How can a small protein hold a surface that is greasy in one spot and charged in the next? The target, an aldo/keto reductase from Campylobacterales (perhaps one domain of it), poses that problem. Its site offers a strand with backbone groups open to pairing, oily side chains around it, and both positive and negative charges close by. Grease wants grease, charge wants its opposite, and one binder face must satisfy both. Every structure here is computed, and every verdict on binding is a prediction drawn from a modelled interface, not a measurement.

The target's sequence: MWCVESVSKLYKEGRIKAIGVSNFYADKLVDFCLNNTIKPAINQVECHPLYARFESQKIAKEYSVILQSWASFGKGSSDVLNNPILVQIAKTHHKSVTQVILRWLIQRGVVVIPKTTHKQRMIENIAVFDFALNEAEMSKIAQLDRGKSLFIDLNDPKSVQSMRNEFQDEDFL

The 64-residue minibinder that serves as the first current lead: SLDFLDDPNFPILLMLNGEDPRNPRPGEEYIFTFIDLETGEVLEIVHVRPDDPLFRRIIDVFFN

In the starting model, the binder's first strand runs along the target's strand from Lys17 to Ser22. The binder's loop residue Leu37 rests on the target's Val7, Leu10, Tyr11 and Arg15, while its helix residues Phe62 and Phe63 cover Ile19. Each candidate below changes the current lead.

Problem: Rate Asn17Arg, a change in the binder's first strand, as a modification to its binding.

Solution: Beneficial, most likely, and plainly so. Asn17 only grazes the target's Ser22, whereas Arg17 lies against the target's Phe172. The longer side chain probably helps by reaching a surface that asparagine leaves uncovered. The change is kept, and this candidate becomes the current lead.

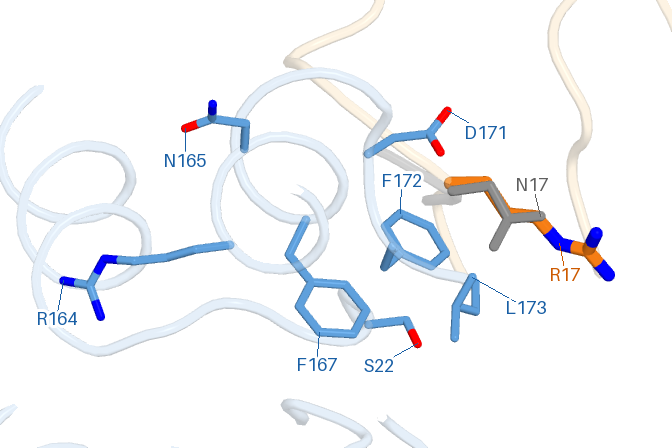
Close-up of Asn17Arg, with the old side chain in gray, the new one in orange and target residues, including Ser22 and Phe172, in blue. The close-ups each come from a single predicted structure, whose polar contacts are dashed; only those that persist from model to model count as bonds in the text.

Problem: Could Ile12Thr/Leu13Trp/Glu38Leu/Phe62Tyr cost the binder some of its grip on the target? The changes fall in the first strand, a loop and the helix.

Solution: Yes, the grip is predicted to loosen greatly. In the current lead, Ile12 pairs by backbone with the target's Ile16 and Ala18 and covers Lys17. Leu13 sits on Val7, Ala18 and Ile19, Glu38 on Tyr11, and Phe62 on Lys17 and Ile19. The candidate's model is too unsettled to show what replaces these contacts, and four changes at once leave the cause open. The lead stays.

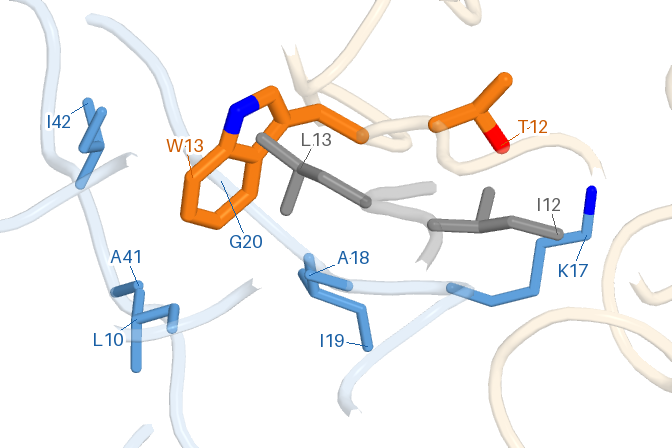
Close-up of Leu13Trp and Ile12Thr beside the target's Lys17, Ala18, Ile19 and Ile42.

Problem: Predict the outcome of Leu14Lys/Leu16Lys/Leu37Val/Phe63Tyr, two strand changes, one loop change and one helix change, on complex formation with the target.

Solution: Complex formation is predicted to be strongly disfavoured. Leu14 and Leu16 both pair by backbone with the target's strand, and Leu16 also covers Ile19 and Val21. Leu37 fills the area around Val7, Leu10, Tyr11 and Arg15, and Phe63 touches Ile19 and Ile38. No dependable new placement emerges. Charged lysine is probably a poor stand-in for Leu16 beside oily residues, though the joint test cannot prove it. The lead is unchanged.

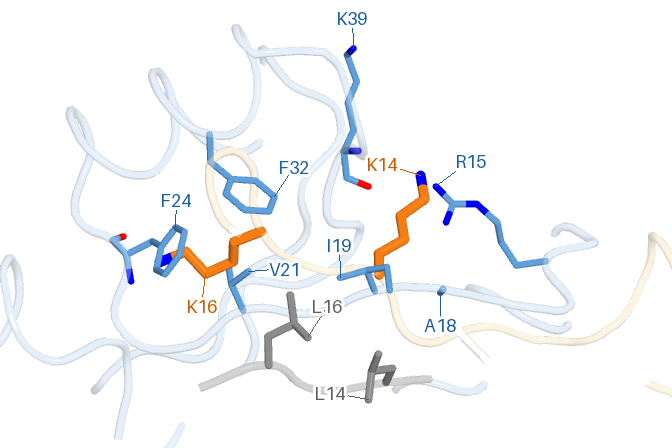
Close-up of Leu16Lys and Leu14Lys, laid onto the earlier design's pose, near the target's Ala18, Ile19, Val21 and Phe32.

Problem: Would Arg22Val/Leu37Ile/Glu38Ile/Phe62Ala, three loop changes and one helix change, strengthen how the binder grips the target?

Solution: No, it is expected to weaken the grip severely. The lead's Arg22 hydrogen-bonds to the target's Thr37, Leu37 covers Val7, Leu10, Tyr11 and Arg15, Glu38 lies on Tyr11, and Phe62 covers Lys17 and Ile19. The new arrangement cannot be read with confidence. Alanine's small size probably leaves much of Phe62's surface unfilled, but the share owed to each change is unknown. The lead stands.

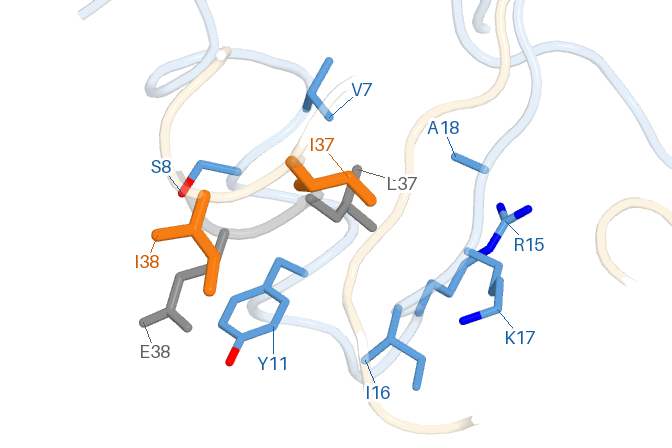
Close-up of Leu37Ile and Glu38Ile near the target's Val7, Ser8, Tyr11 and Arg15.

Problem: Rate Leu13Ile/Leu16Ile/Phe62Gln/Phe63Leu, spread over the first strand and the helix, as a modification to the binder's binding.

Solution: Harmful, most likely, and by a wide margin. Ile13 swaps the target's Val7 for Ile42. Ile16 gives up packing on Ile19 and Val21 but pairs by backbone with Ser22 as well as Gly20. Gln62 merely skims the area that Phe62 covers, and Leu63 loses Ile38. Backbone hydrogen bonds from the binder's Asp7, Pro8 and Phe10 to the target's Lys17 also vanish. Polar glutamine probably suits the oily part of this patch poorly, though the changes are not separated. The lead remains.

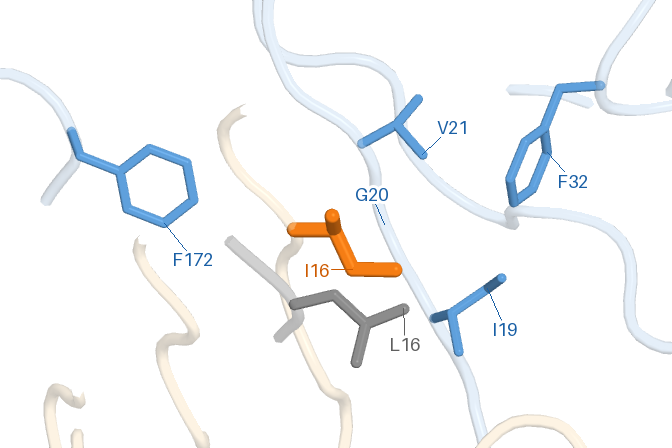
Close-up of Leu16Ile near the target's Ile19, Gly20, Val21 and Phe32.

Problem: Could Leu13Phe, a single change in the first strand, cost the binder some of its grip on the target?

Solution: Yes, the grip is predicted to loosen, plainly but not drastically. Phe13 keeps Leu13's contacts with Val7, Ala18 and Ile19 and adds Trp2, Leu10, Gly20 and Ile42. Meanwhile, the binder's Asp7 loses its backbone hydrogen bond to Lys17, and Met15 trades Ile42 for Trp2 and Ser22. The broader contact of the larger ring does not explain the decline; losses nearby may contribute. The change is not kept.

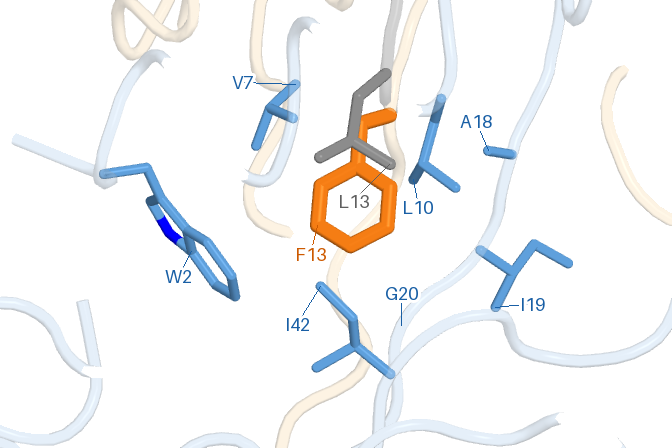
Close-up of Leu13Phe near the target's Trp2, Val7, Leu10, Ile19 and Ile42.

Problem: Predict the outcome of Leu37Ala, a single loop change, on complex formation with the target.

Solution: Complex formation is predicted to be plainly disfavoured. Leu37 rests firmly on the target's Val7, Leu10, Tyr11 and Arg15; Ala37 only brushes Trp2, Val7, Ser8 and Tyr11. Pro8's backbone hydrogen bond to Lys17 disappears and Leu13 leaves Val7, while Ile35 gains Trp2. The likely reason is size: alanine is too short to fill leucine's place. The lead keeps Leu37.

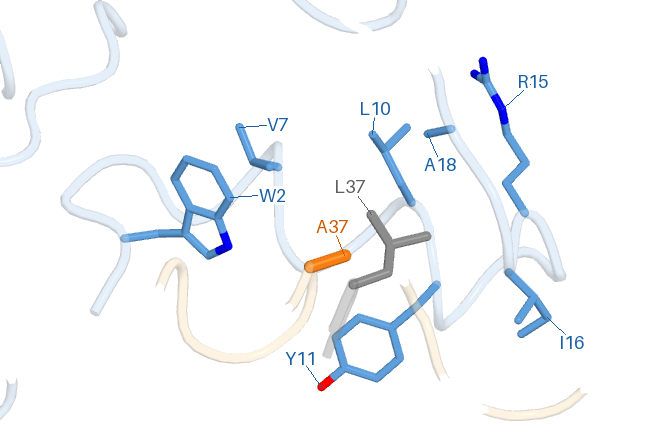
Close-up of Leu37Ala near the target's Val7, Leu10, Tyr11 and Arg15.

Problem: Would Ile12Leu, a single change in the first strand, strengthen how the binder grips the target?

Solution: No, binding is predicted to stay roughly where it was. Leu12 keeps the backbone pairing with the target's Ile16 and Ala18 and still covers Lys17. Leu37 also picks up Ala18. The two side chains are similar in size and oiliness, which probably explains the near tie. The lead stays as it is, with Ile12.

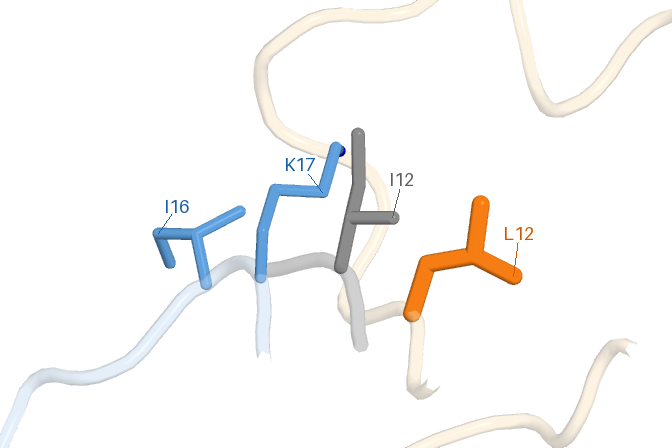
Close-up of Ile12Leu beside the target's Ile16 and Lys17.

Problem: Rate Pro11Val/Arg22Tyr/Gly40Asn/Val61His, three loop changes and one helix change, as a modification to the binder's binding.

Solution: Harmful, most likely, and strongly so. In the lead, Pro11 lies on the target's Tyr11, Arg22 hydrogen-bonds to Thr37, Gly40 lightly meets Val7, and Val61 rests on Lys17. The candidate yields no reliable placement, so neither the new contacts nor the cause can be assigned. The lead holds.

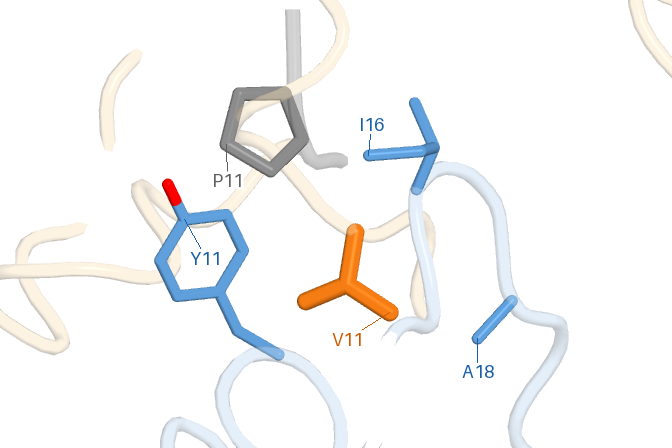
Close-up of Pro11Val, laid onto the earlier design's pose, near the target's Tyr11, Ile16 and Ala18.

Problem: Could Ile12Leu/Leu13Phe/Leu16Ile/Glu19Gln, three changes in the first strand and one in the following loop, cost the binder some of its grip on the target?

Solution: No, the grip is predicted to tighten greatly. Leu12 preserves Ile12's contacts. Phe13 adds the target's Leu10, Gly20 and Ile42 to the residues Leu13 covers. Ile16 loses packing on Ile19 and Val21 but pairs with Ser22 as well as Gly20. Gln19 lightly meets Phe24, Met15 gains Gln44 and Leu173, and Ile35 gains Leu173. Alone, Ile12Leu is neutral and Leu13Phe is worse, so the gain probably depends on the combination; Leu16Ile and Glu19Gln have no solo test. All four changes enter the new current lead.

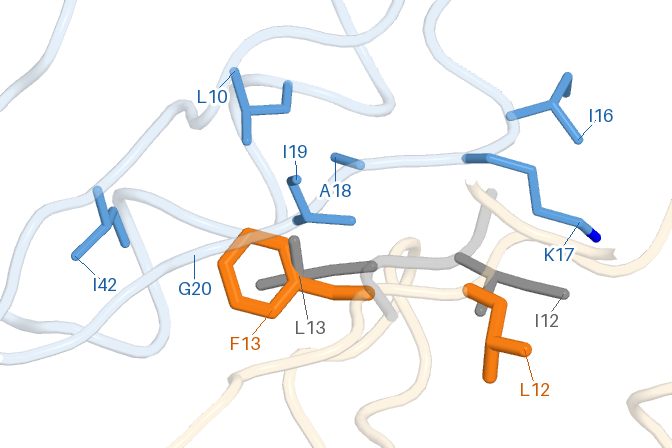
Close-up of Leu13Phe and Ile12Leu near the target's Leu10, Lys17, Ala18, Ile19 and Ile42.

Problem: Predict the outcome of Ile16Tyr/Arg17Asn/Ile35Val/Glu38Asp, set in both binder strands and a loop, on complex formation with the target.

Solution: Complex formation is predicted to be strongly disfavoured. Tyr16 keeps the pairing with Gly20 and Ser22 and adds Val21 and Phe32. Arg17, however, has a salt bridge with the target's Asp169 and packs on Phe172; Asn17 instead meets Arg164, with a hydrogen bond to its backbone. Val35 moves from Leu173 to Phe172, and Asp38 only grazes Ser8 and Lys12 where Glu38 covers Tyr11. Losing arginine's charge probably hurts, but it is not tested alone here. The lead is retained.

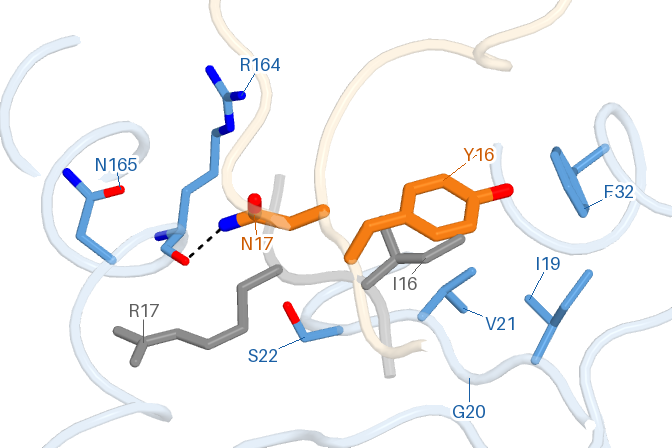
Close-up of Ile16Tyr and Arg17Asn near the target's Val21, Ser22, Phe32 and Arg164.

Problem: Would Phe62Leu, a single helix change, strengthen how the binder grips the target?

Solution: No, it is predicted to weaken the grip greatly. Phe62 packs on the target's Lys17 and Ile19, while Leu62 just skims Lys17 and Ile38. Elsewhere, Leu12 loses Lys17, Phe13 loses Leu10 and Ile35 loses Leu173, though Leu37 gains Lys17. Leucine is oily too, so the smaller side chain and the missing aromatic ring are the likelier problem. Phe62 stays in the lead.

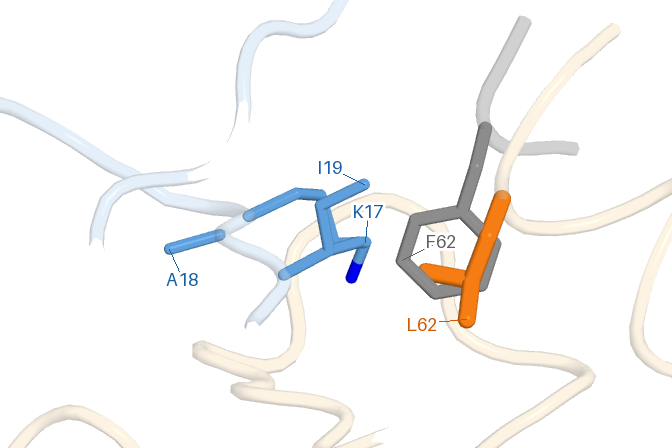
Close-up of Phe62Leu near the target's Lys17, Ala18 and Ile19.

Problem: Rate Phe10Arg/Arg17Asp/Gln19Glu/Glu28Ile, spanning loops and the first strand, as a modification to the binder's binding.

Solution: Harmful, most likely, and by a large margin. Arg10 keeps the backbone hydrogen bond to the target's Lys17. Asp17 gives up Asp169 and Phe172 for hydrogen bonds to Ser22 and Asn23. Glu19 forms a salt bridge with Lys28, while Ile28 loses a faint contact with Arg164. Met15 leaves Ile42, Gln44 and Leu173 for Trp2. Putting a negative charge at position 17, where the target offers Asp169, is probably unfavourable, though the other changes may matter too. The lead remains.

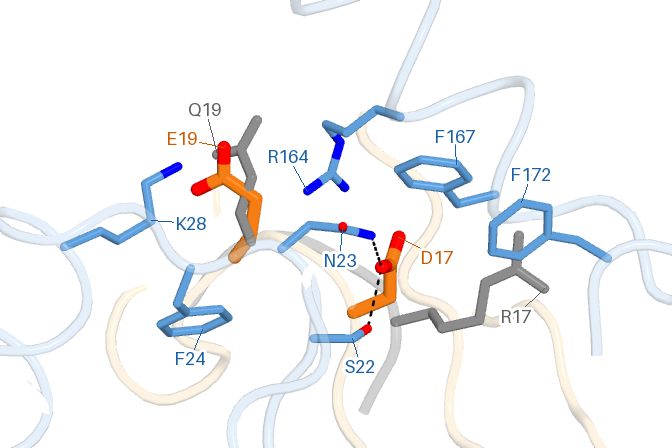
Close-up of Arg17Asp and Gln19Glu near the target's Ser22, Asn23, Lys28 and Phe172.

Problem: Could Pro8Arg/Pro11Tyr/Phe13Val/Met15Phe, two loop changes and two in the first strand, cost the binder some of its grip on the target?

Solution: Yes, the grip is predicted to loosen greatly. Pro8 lightly meets the target's Ile16 and Lys17, and Pro11 lies on Tyr11. Phe13 covers Val7, Leu10, Ala18, Ile19, Gly20 and Ile42, and Met15 covers Gly20, Val21, Ile42, Gln44 and Leu173. With no trustworthy new placement, the fate of these contacts is unknown and no single change can be blamed. The lead holds.

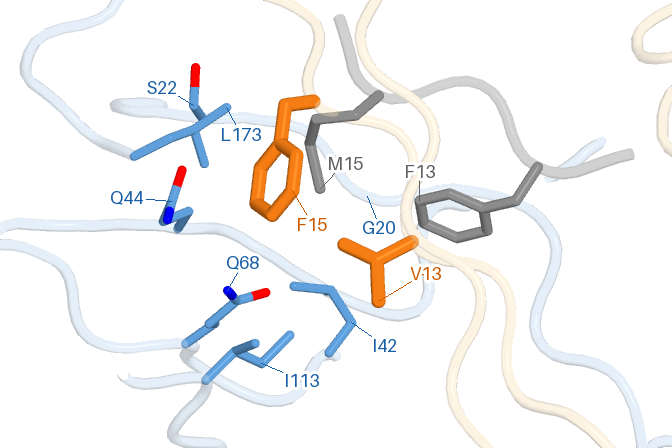
Close-up of Met15Phe and Phe13Val near the target's Gly20, Ile42, Gln44 and Leu173.

Problem: Predict the outcome of Phe10Ser/Asp20Glu/Ile35Met/Glu38Arg, three loop changes and one in the second strand, on complex formation with the target.

Solution: Complex formation is predicted to be strongly disfavoured. The binder shifts on the target. Ser10 retains the backbone hydrogen bond to Lys17, and Arg38 still covers Tyr11. Glu20 leaves Phe32 for Val160 and Arg164, forming a salt bridge with the latter. Met35 exchanges Leu173 for Trp2, Phe13 loses Ile42, and Met15 loses Ile42 and Gln44. The new salt bridge evidently does not offset the rest, but the contacts do not single out a cause. The lead is kept.

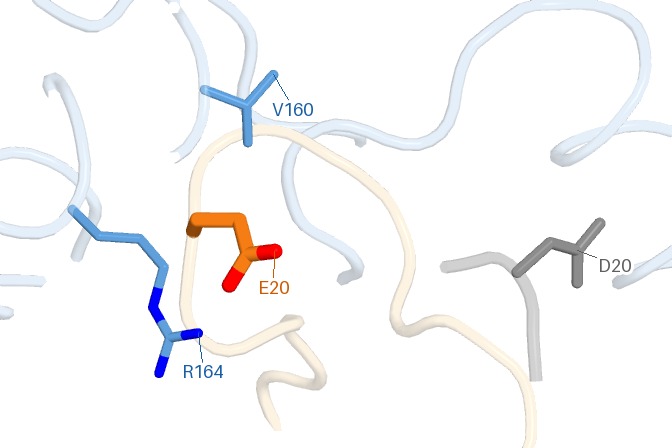
Close-up of Asp20Glu, with the old binder laid onto the new pose, near the target's Val160 and Arg164.

Problem: Would Phe62Asp, a single helix change, strengthen how the binder grips the target?

Solution: No, it is predicted to weaken the grip greatly. Asp62 has no steady contact in place of Phe62's packing on the target's Lys17 and Ile19, and the binder shifts. Met15 loses Gln44 and Leu173, and Leu12 loses Lys17, though Leu37 gains it. A small, charged side chain is probably a poor substitute for a broad oily ring, even with Lys17 nearby. The lead keeps Phe62.

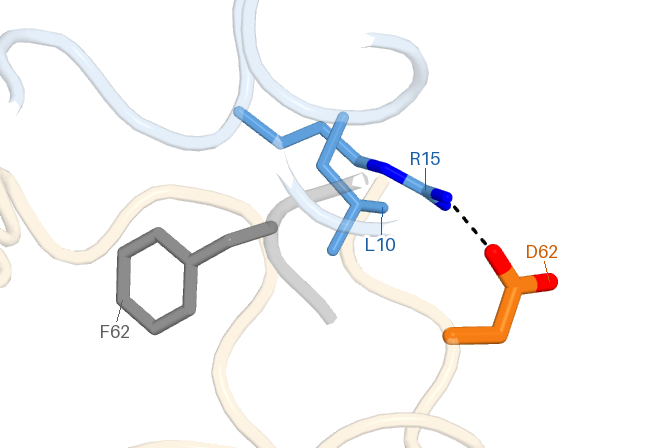
Close-up of Phe62Asp, with the old binder laid onto the new pose, near the target's Leu10 and Arg15.

Problem: Rate Asn9Lys/Asp36Ser/Phe62His/Phe63Met, from a loop, the second strand and the helix, as a modification to the binder's binding.

Solution: Harmful, most likely, and strongly so. Lys9 and Ser36 make the same light contacts as their predecessors, with the target's Ile16 and Lys17 and with Val7. His62 keeps Ile19 but loses Lys17; Met63 keeps Phe32 but loses Ile19 and Ile38. Met15 also leaves Ile42 and Leu173. Histidine is aromatic but more polar than phenylalanine, which may be part of the trouble. The current lead is unchanged.

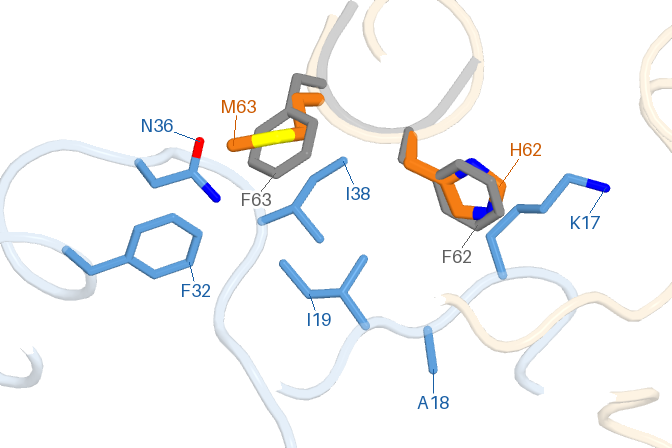
Close-up of Phe63Met and Phe62His near the target's Lys17, Ile19, Phe32 and Ile38.

The overall best is therefore the lead carrying Asn17Arg/Ile12Leu/Leu13Phe/Leu16Ile/Glu19Gln, predicted to bind far better than the starting design: SLDFLDDPNFPLFLMIRGQDPRNPRPGEEYIFTFIDLETGEVLEIVHVRPDDPLFRRIIDVFFN

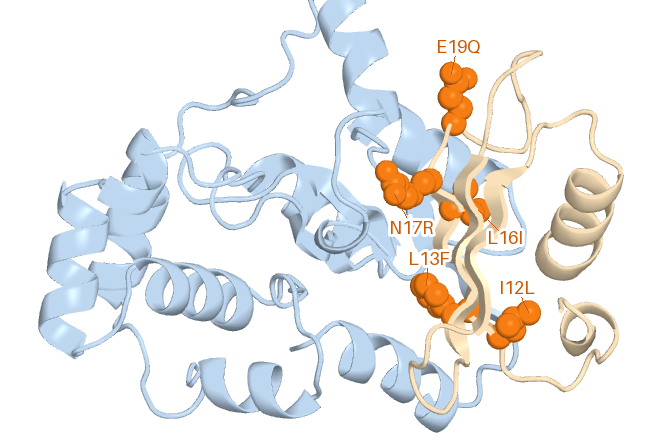
The whole final complex, with the target in pale blue, the binder in pale orange and the side chains that differ from the start as orange spheres.

What does this target want from a binder? The predictions favor a first strand that pairs by backbone with the target's Ile16, Ala18, Gly20 and Ser22, bearing oily side chains. Position 12 accepts isoleucine or leucine about equally. Position 13 can use phenylalanine, but only in the right company, since that change alone is unfavourable. Isoleucine at 16 belongs to the best combination, yet its own effect is unproven.

The clearest demand is at position 62, where phenylalanine covers Lys17 and Ile19. Leucine and aspartate each fail there alone, and every other replacement sits in a losing combination, so a large, oily aromatic is favored over small, polar or charged side chains. Position 37 favors leucine: alanine alone is worse, while valine and isoleucine appear only in losing mixtures. Position 17 favors arginine, which can reach Phe172 and pair with Asp169; asparagine is the weaker starting choice, and aspartate looks unpromising but is untested alone.

Phe63, Met15 and Glu38 are best left alone for now, because the combinations that alter them all do badly, although none isolates their effects. Above all, the predictions advise against trading the oily core for polarity, or counting a new contact as a gain before checking what its neighbours lose.